Target, homologous-pairing protein 2 homolog from flowering plants (Mesangiospermae), possibly a single domain: MAPKSDSAEAIVLNFVNEQNKPLNSQNVADSLQKFNLKKAGIQKALDNLADNGKISFKEYGKQKIYLARQDQFDIPTSEELNQMKEENAQVQQQLDEQKRAIIEVEGEIKNLQSNLTLEQIRHKEAKLQKEVNCAWARVFEVIV

Starting binder, a nanobody (VHH) of 112 residues: EVQLVESGGGLVQAGGSLRLSCVASGITLRHHYLAWYRQPPGNERDWVATIRGLRTNYADSVKGRFTVSRDNAKNTLYLQMNSLEPEDTATYYCWDFWADIWGQGTLVTVSS

Predicted starting complex, target first:
């Protein structure tokens, strides 16, 4: 198969990755005029790159919007690392605050349950003593 | 339900400023590829700015005047627009590439 379409694909792929911004086929054609590539050839290259997963695209109406694969940029710069560390610290602080609030609420529930349990225990004890007394009355009726 | 809701548009005189907001619900914007587009009256939507992580990019027509940012705690994307010109008149949309959803748009009118 002709390497000519592969050459156009390489030029287009490099351009899409270098620009790292949303592009339609006209944007690419306008920018690559110096390579003497016709818009139809650029459209075919974009479609082949998208079909092969080398670039991403989304459709909006009749337009296709092409974008460099963003996973190739997942290694952060030093500045991005510092900003991510600051964001993580802020999120961690918020999480710690929420955890402390949960512990306080759980402590309050536990105290209420203990107090309610004591009241229930005293109520059950009184009820069981009444039942024991009734059971002994029945036993005395049977022995005789 | 996943939604993006823009706000902050309005009428402003040339040279003025506006800040647009795009609040997300049902998704978290933190690591997503996010963009602002605008649609001038009678025209197609044009790309304005993108942000992912700390990486931002701008259309040449707005570079130096517009700033995109994201507040992860508020799950909100912003567009600060300064030195507005009548050519900036458009409905502005936010877009999340990964979720493939658009907001409803907010109208910005810049009078001369």
């Amino acid at each position: 198969m002709a390497p000519k379409s592969d050459s156009a694909e390489a030029i287009v792929l490099n351009f899409v990755n270098e620009q790292n911004k949303p592009l339609n086929s006209q944007n690419v054609a306008d920018s690559l005029q110096k390579f003497n590539l016709k818009k139809a050839g650029i459209q075919k290259a974009l479609d082949n790159l998208a079909d092969n997963g080398k670039i991403s695209f989304k459709e909006y109406g009749k337009q296709k919007i092409y974008l460099a694969r963003q996973d190739q940029f997942d290694i952060p710069t030093s500045e991005e690392l510092n900003q991510m560390k600051e964001e993580n610290a802020q999120v961690q602080q918020q999480l710690d605050e929420q955890k402390r609030a949960i512990i306080e609420v759980e402590g309050e529930i536990k105290n209420l349950q203990s107090n309610l349990t004591l009241e229930q225990i005293r109520h059950k004890e009184a009820k069981l003593q009444k039942e024991v007394n009734c059971a002994w009355a029945r036993v005395f009726e049977v022995i005789v | 339900e996943v939604q993006l809701v823009e706000s902050g548009g309005g009428l402003v005189q040339a040279g003025g400023s506006l800040r647009l907001s795009c609040v997300a619900s049902g998704i978290t914007l933190r690591h997503h590829y996010l963009a602002w587009y605008r649609q001038p009256p009678g025209n197609e939507r044009d790309w304005v700015a993108t942000i992912r992580g700390l990486r931002t990019n701008y259309a040449d027509s707005v570079k130096g005047r517009f700033t995109v940012s994201r507040d992860n705690a508020k799950n909100t994307l912003y567009l600060q627009m300064n030195s507005l010109e009548p050519e900036d008149t458009a409905t502005y949309y936010c877009w999340d590439f990964w979720a493939d959803i658009w907001g409803q748009g907010t109208l910005v009118t810049v009078s001369s």

The site on the target takes in Q19 to P22, strand residues including S56 to Y60, I65 and L67, and a stretch of helix and loop running from Q70 to V91. The nanobody meets it with all three CDR loops and part of its framework. Numbering is sequential along each chain and follows no antibody scheme. Every structure and outcome here is computed, and none has been measured. Each candidate is made from the best design so far, the baseline, and compared with it.

Q: Binder Y33, in CDR1, rests against the target's P22, L67 and Q70. What does Y33E do?

A: It is predicted to weaken binding greatly, and the candidate has no reliable placement on the target. Proline and leucine offer a nonpolar surface, which probably suits an aromatic ring much better than a carboxylate that must shed water to get there.

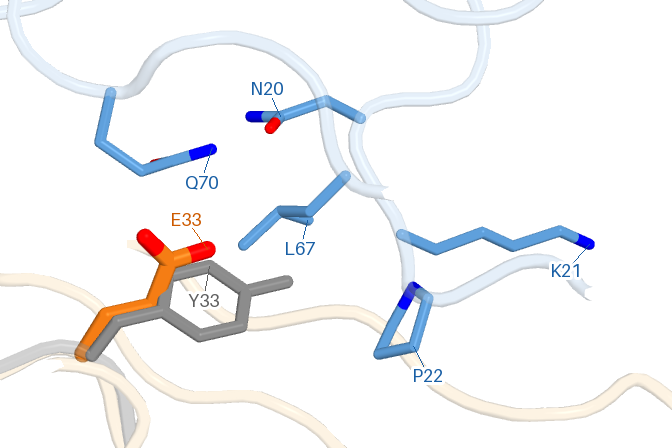
Y33E laid onto the earlier pose near target P22, L67 and Q70, with the old side chain gray, the new one orange and target residues blue. Only one of the repeated predictions is pictured each time, with dashes for its possible hydrogen bonds; the discussion ignores those that don't recur across predictions.

Q: What about Y33A, which leaves a methyl group where the ring meets P22, L67 and Q70?

A: The calculation strongly disfavors it, and again no dependable pose emerges. Alanine carries no charge, so the loss of the ring itself seems enough to do the damage.

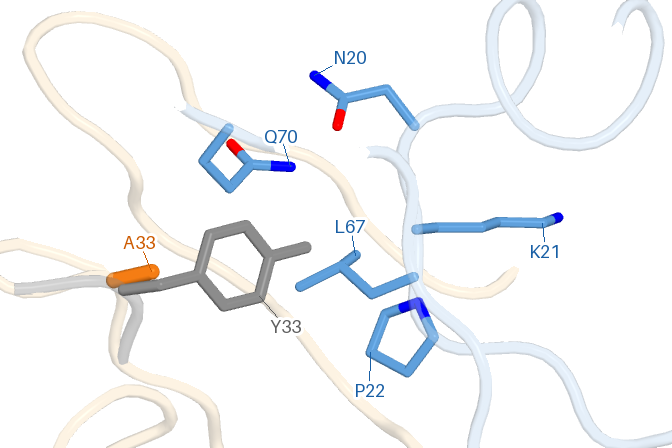
Y33A laid onto the earlier pose, beside target N20, K21, P22, L67 and Q70.

Q: In CDR2, binder R52 lies along target Q70, hydrogen-bonds to its backbone and forms a salt bridge with D74. How does R52V fare?

A: Predicted binding is far weaker, with the nanobody's position left uncertain. Valine is short and nonpolar, so it presumably cannot replace either arginine's reach or its charge.

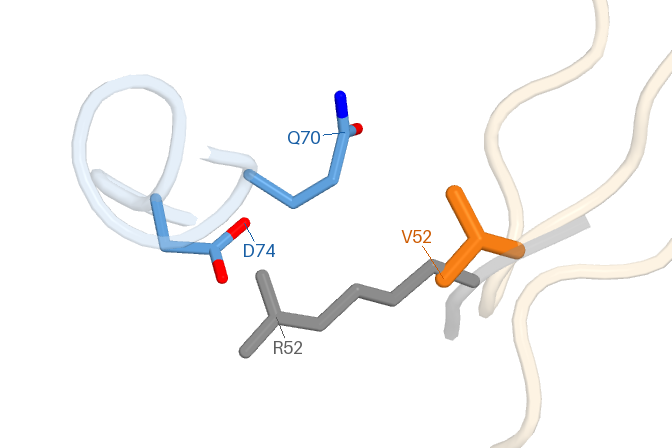
R52V with target Q70 and D74.

Q: Y33I offers the target's P22, L67 and Q70 a branched hydrocarbon in place of tyrosine. What follows?

A: This mutation is heavily disfavored by the calculation and yields no trustworthy complex. Being hydrophobic is apparently not enough: the patch may need the length and flat face of the ring.

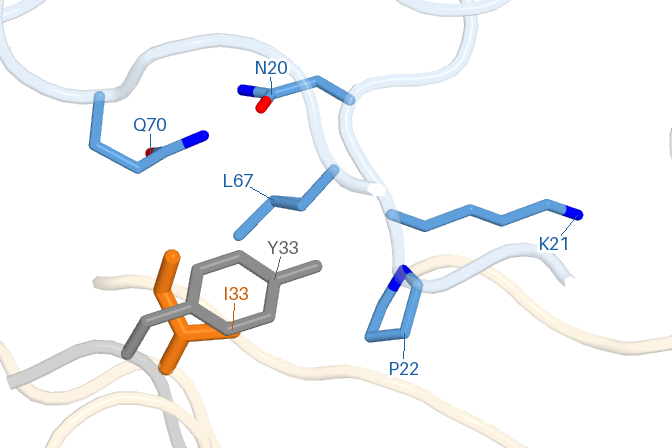
Y33I with target N20, K21, P22, L67 and Q70.

Q: Binder N57, in CDR2, hydrogen-bonds to the backbone of target Q19 and N20. What happens with N57D?

A: Binding is predicted to weaken sharply, and the model cannot settle on a pose. The two side chains have nearly the same shape, but asparagine can donate hydrogen bonds and charged aspartate cannot. If the partners are backbone carbonyls, that would account for the loss.

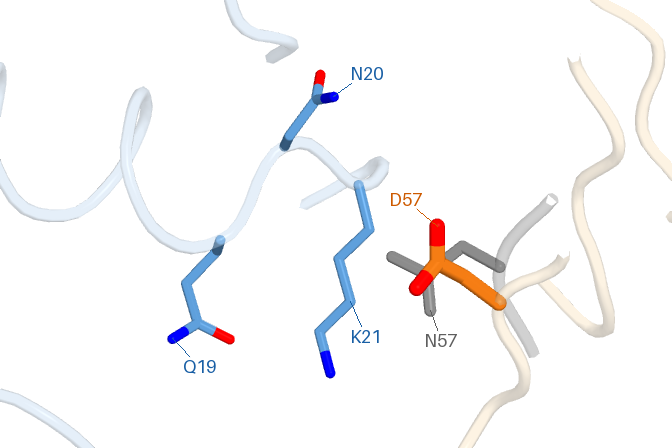
N57D with target Q19, N20 and K21.

Q: Binder D100, in CDR3, sits against target K58. What comes of turning acid into amide with D100N?

A: The calculation strongly favors it, and this candidate becomes the baseline. N100 still touches K58 and adds a hydrogen bond to the backbone of target E59. Elsewhere, binder W95 gains contact with P22, and the backbone of binder W98 hydrogen-bonds to K58. The amide probably supplies a donor that the acid lacked, and it also removes a negative charge near E59.

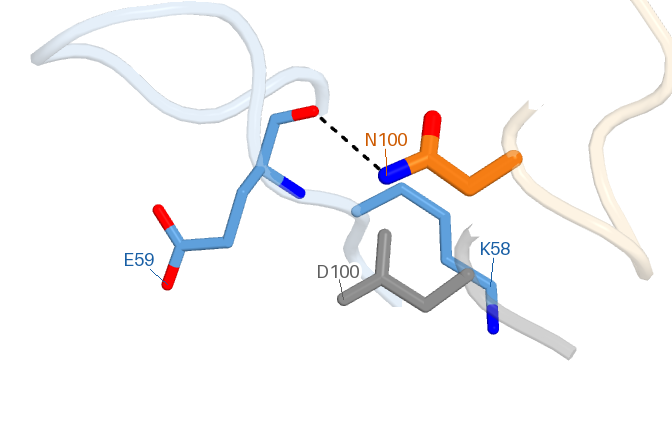
D100N with target K58 and E59.

Q: With N100 in place, N57G removes the binder side chain at the position bonded to the target's Q19 and N20 backbone. What is the effect?

A: It is predicted to weaken binding. G57 makes no lasting contact with the target. Since glycine brings no charge, the result suggests that the amide's hydrogen bonds are useful in their own right.

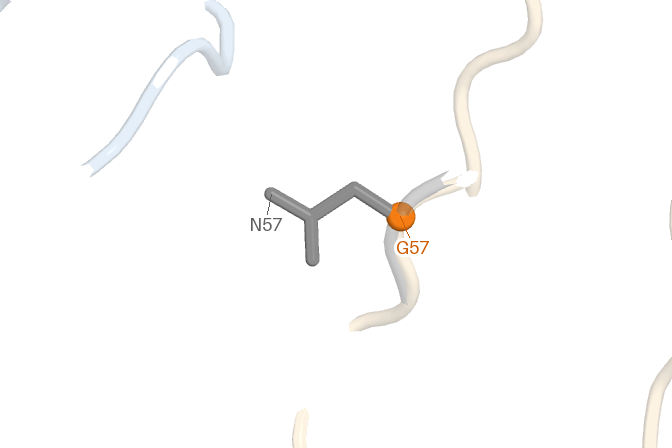
N57G, with the old binder laid onto the new pose and no target residue near enough to draw.

Q: Binder L54, in CDR2, leans on E80 in a target helix. What does the larger ring of L54F do?

A: Predicted binding is about the same, so the baseline keeps leucine. F54 lies against target M84 instead, while binder R55 gains packing against E80. One contact seems to have been traded for others of similar worth.

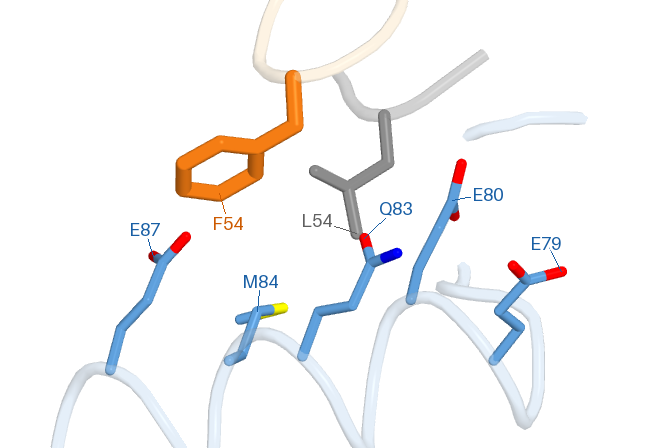
L54F with target E79, E80, Q83, M84 and E87.

Q: In this baseline, binder R52 still touches target Q70 and pairs with D74. Where does R52G lead?

A: To a large predicted weakening of binding, with no credible pose. Glycine, like valine, cannot form the salt bridge or cover Q70, which points to the arginine side chain as an anchor.

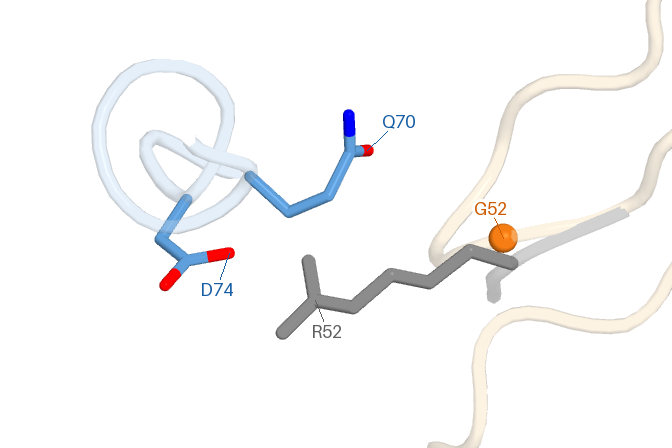
R52G laid onto the earlier pose, beside target Q70 and D74.

Q: Binder T28, in CDR1, has no regular contact with the target. How does the longer T28Q compare?

A: The calculation has no real preference, and the mutation is not kept. Q28 finds no steady partner either, so the position probably lies outside the working interface.

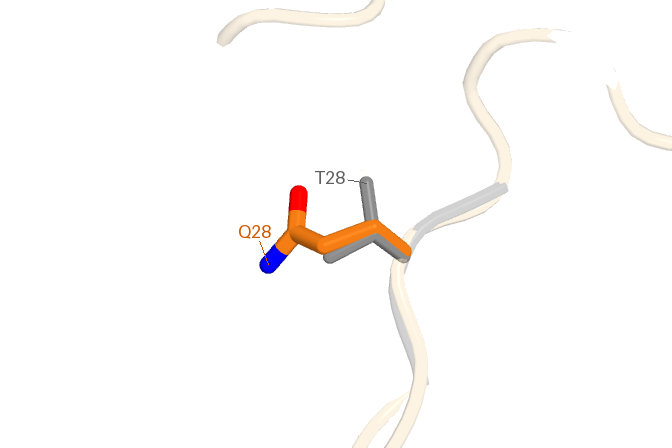
T28Q, with the old binder laid onto the new pose and no target residue within drawing range.

Q: Y33K puts a long, positively charged chain in place of the binder ring that touches P22, L67 and Q70. What is the verdict?

A: It is strongly disfavored by the calculation, and the complex has no well-defined arrangement. Acidic, small, branched and basic replacements all fare badly, and the simplest reading is that tyrosine's shape matters. With no other aromatic tried, the roles of ring and hydroxyl cannot be separated.

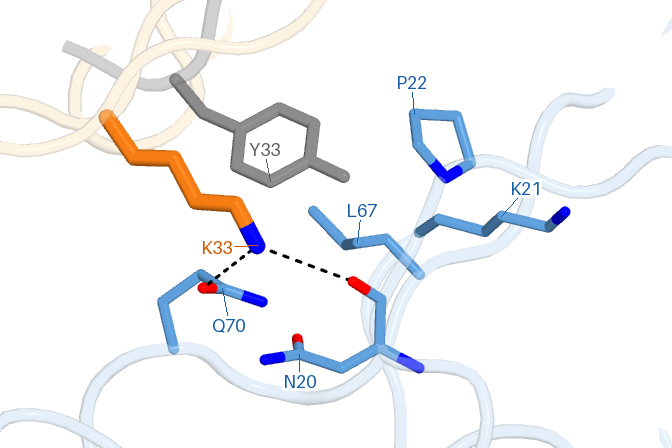
Y33K with target N20, K21, P22, L67 and Q70.

Q: Binder W98, in CDR3, hydrogen-bonds to target K58 through its own backbone. What does W98M change?

A: Predicted binding is essentially unchanged, and tryptophan stays in the baseline. M98 only grazes K58. Neither the indole ring nor that backbone bond appears to be decisive here.

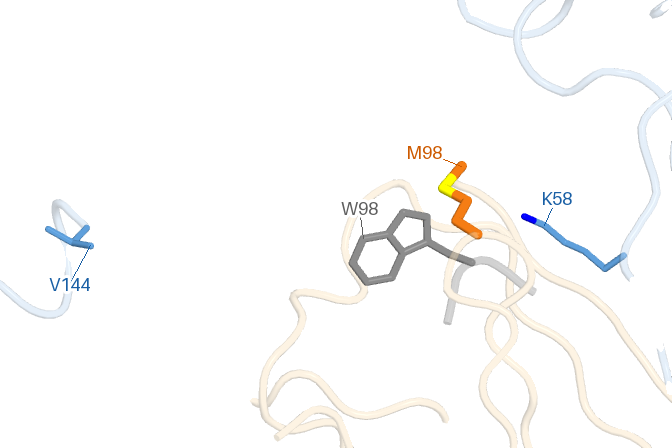
W98M with target K58 and V144.

Q: And W98D, which puts a small acid at the position whose backbone bonds to target K58?

A: It is predicted to strengthen binding, and it joins D100N in the baseline. D98 makes the same backbone hydrogen bond as tryptophan, so the contacts do not explain the gain. A negative charge near the lysine may help, although no salt bridge is seen.

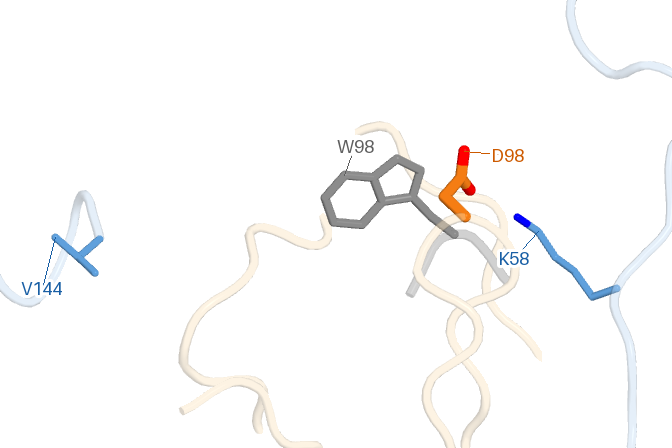
W98D with target K58 and V144.

Q: Binder N100 touches target K58 and bonds to the backbone of E59. What happens when N100E places a longer, acidic side chain there?

A: The calculation disfavors it by a wide margin. E100 stays against K58 and forms a salt bridge with it, but the bond to E59 is gone. Binder W95 also loses its packing on P22 and K58, and binder R45 its packing on Y60. Both acids tried here do much worse than asparagine, which suggests that a neutral donor is worth more than an ion pair.

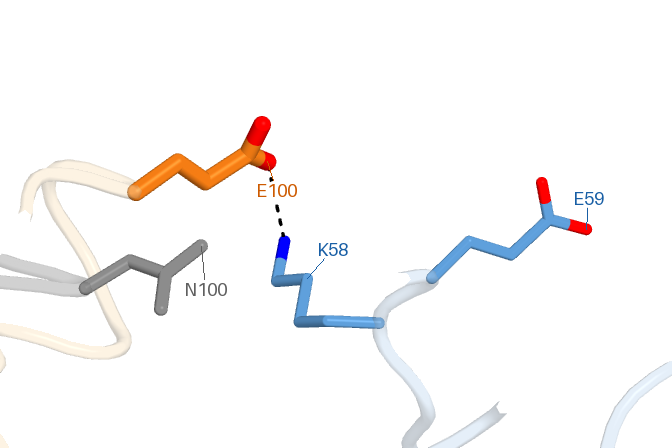
N100E with target K58 and E59.

Q: The baseline now carries D98 and N100, and binder N57 still bonds to the target backbone at Q19 and N20. How does N57D fare in this setting?

A: It is predicted to weaken binding, though less severely than in the starting design. This time there is a pose, in which D57 just brushes N20. The hydrogen bonds are missing, as expected if this position needs a donor.

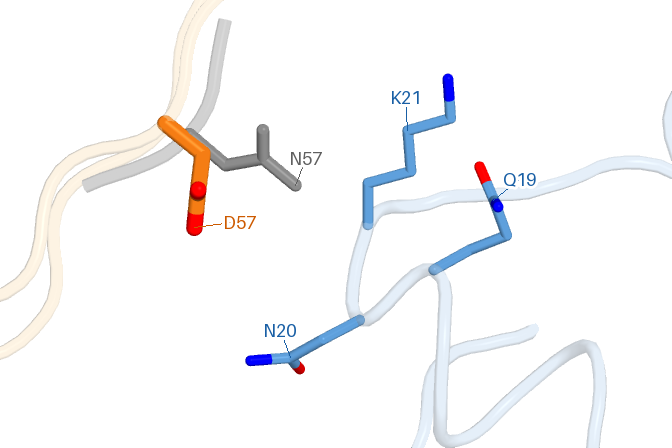
N57D with target Q19, N20 and K21.

Q: Binder D98 bonds to target K58 through its backbone. What results from D98S, which is small and polar but uncharged?

A: The mutation is disfavored by the calculation, and D98 stays. S98 hardly reaches K58, and binder W95 loses contact with P22. Aspartate does better than tryptophan, methionine and serine, which fits a benefit from its charge more than from small size, though this remains an inference.

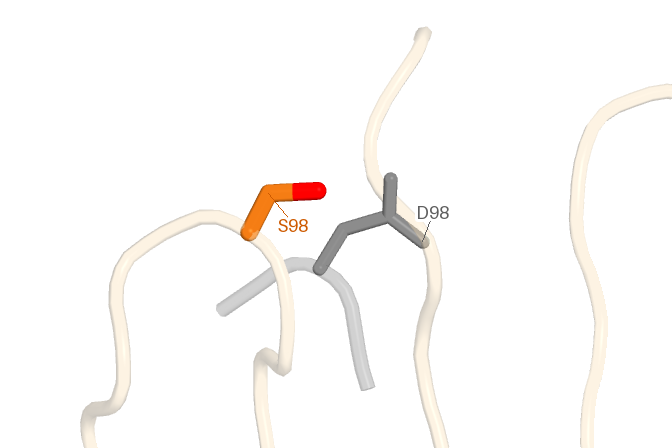
D98S, with no target residue close enough to be drawn.

The best design overall is W98D+D100N. The calculation favors it strongly over the starting nanobody, and its predicted interface is moderately confident.

Final sequence: EVQLVESGGGLVQAGGSLRLSCVASGITLRHHYLAWYRQPPGNERDWVATIRGLRTNYADSVKGRFTVSRDNAKNTLYLQMNSLEPEDTATYYCWDFDANIWGQGTLVTVSS

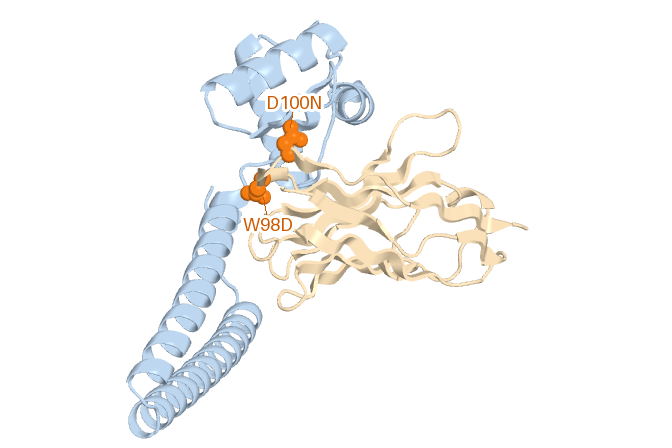
The whole final complex, with the target pale blue, the binder pale orange and the side chains of W98D+D100N as orange spheres.

What, then, does this target want from a binder? The predictions favor tyrosine at binder position 33 to cover the target's P22, L67 and Q70, and arginine at 52 to reach Q70 and D74. They favor neutral asparagines where the target offers its backbone: at 57 for Q19 and N20, and at 100 for E59. At 98, near K58, aspartate is preferred.

Other binder residues fill out the modelled interface, though none is tested by mutation. W95 and F97 lie on the target's strands around K58, W47 and T50 meet P22, R45 and W102 meet Y60, and R55 pairs with E80. Positions 28 and 54 tolerate the one replacement tried at each.

The predictions argue against non-aromatic residues at 33, short uncharged ones at 52, glycine at 57, and acids at 57 or 100. A nearby lysine is not reason enough to add a negative charge: next to K58, an acid is favored at 98 and strongly disfavored at 100, even when it forms a salt bridge.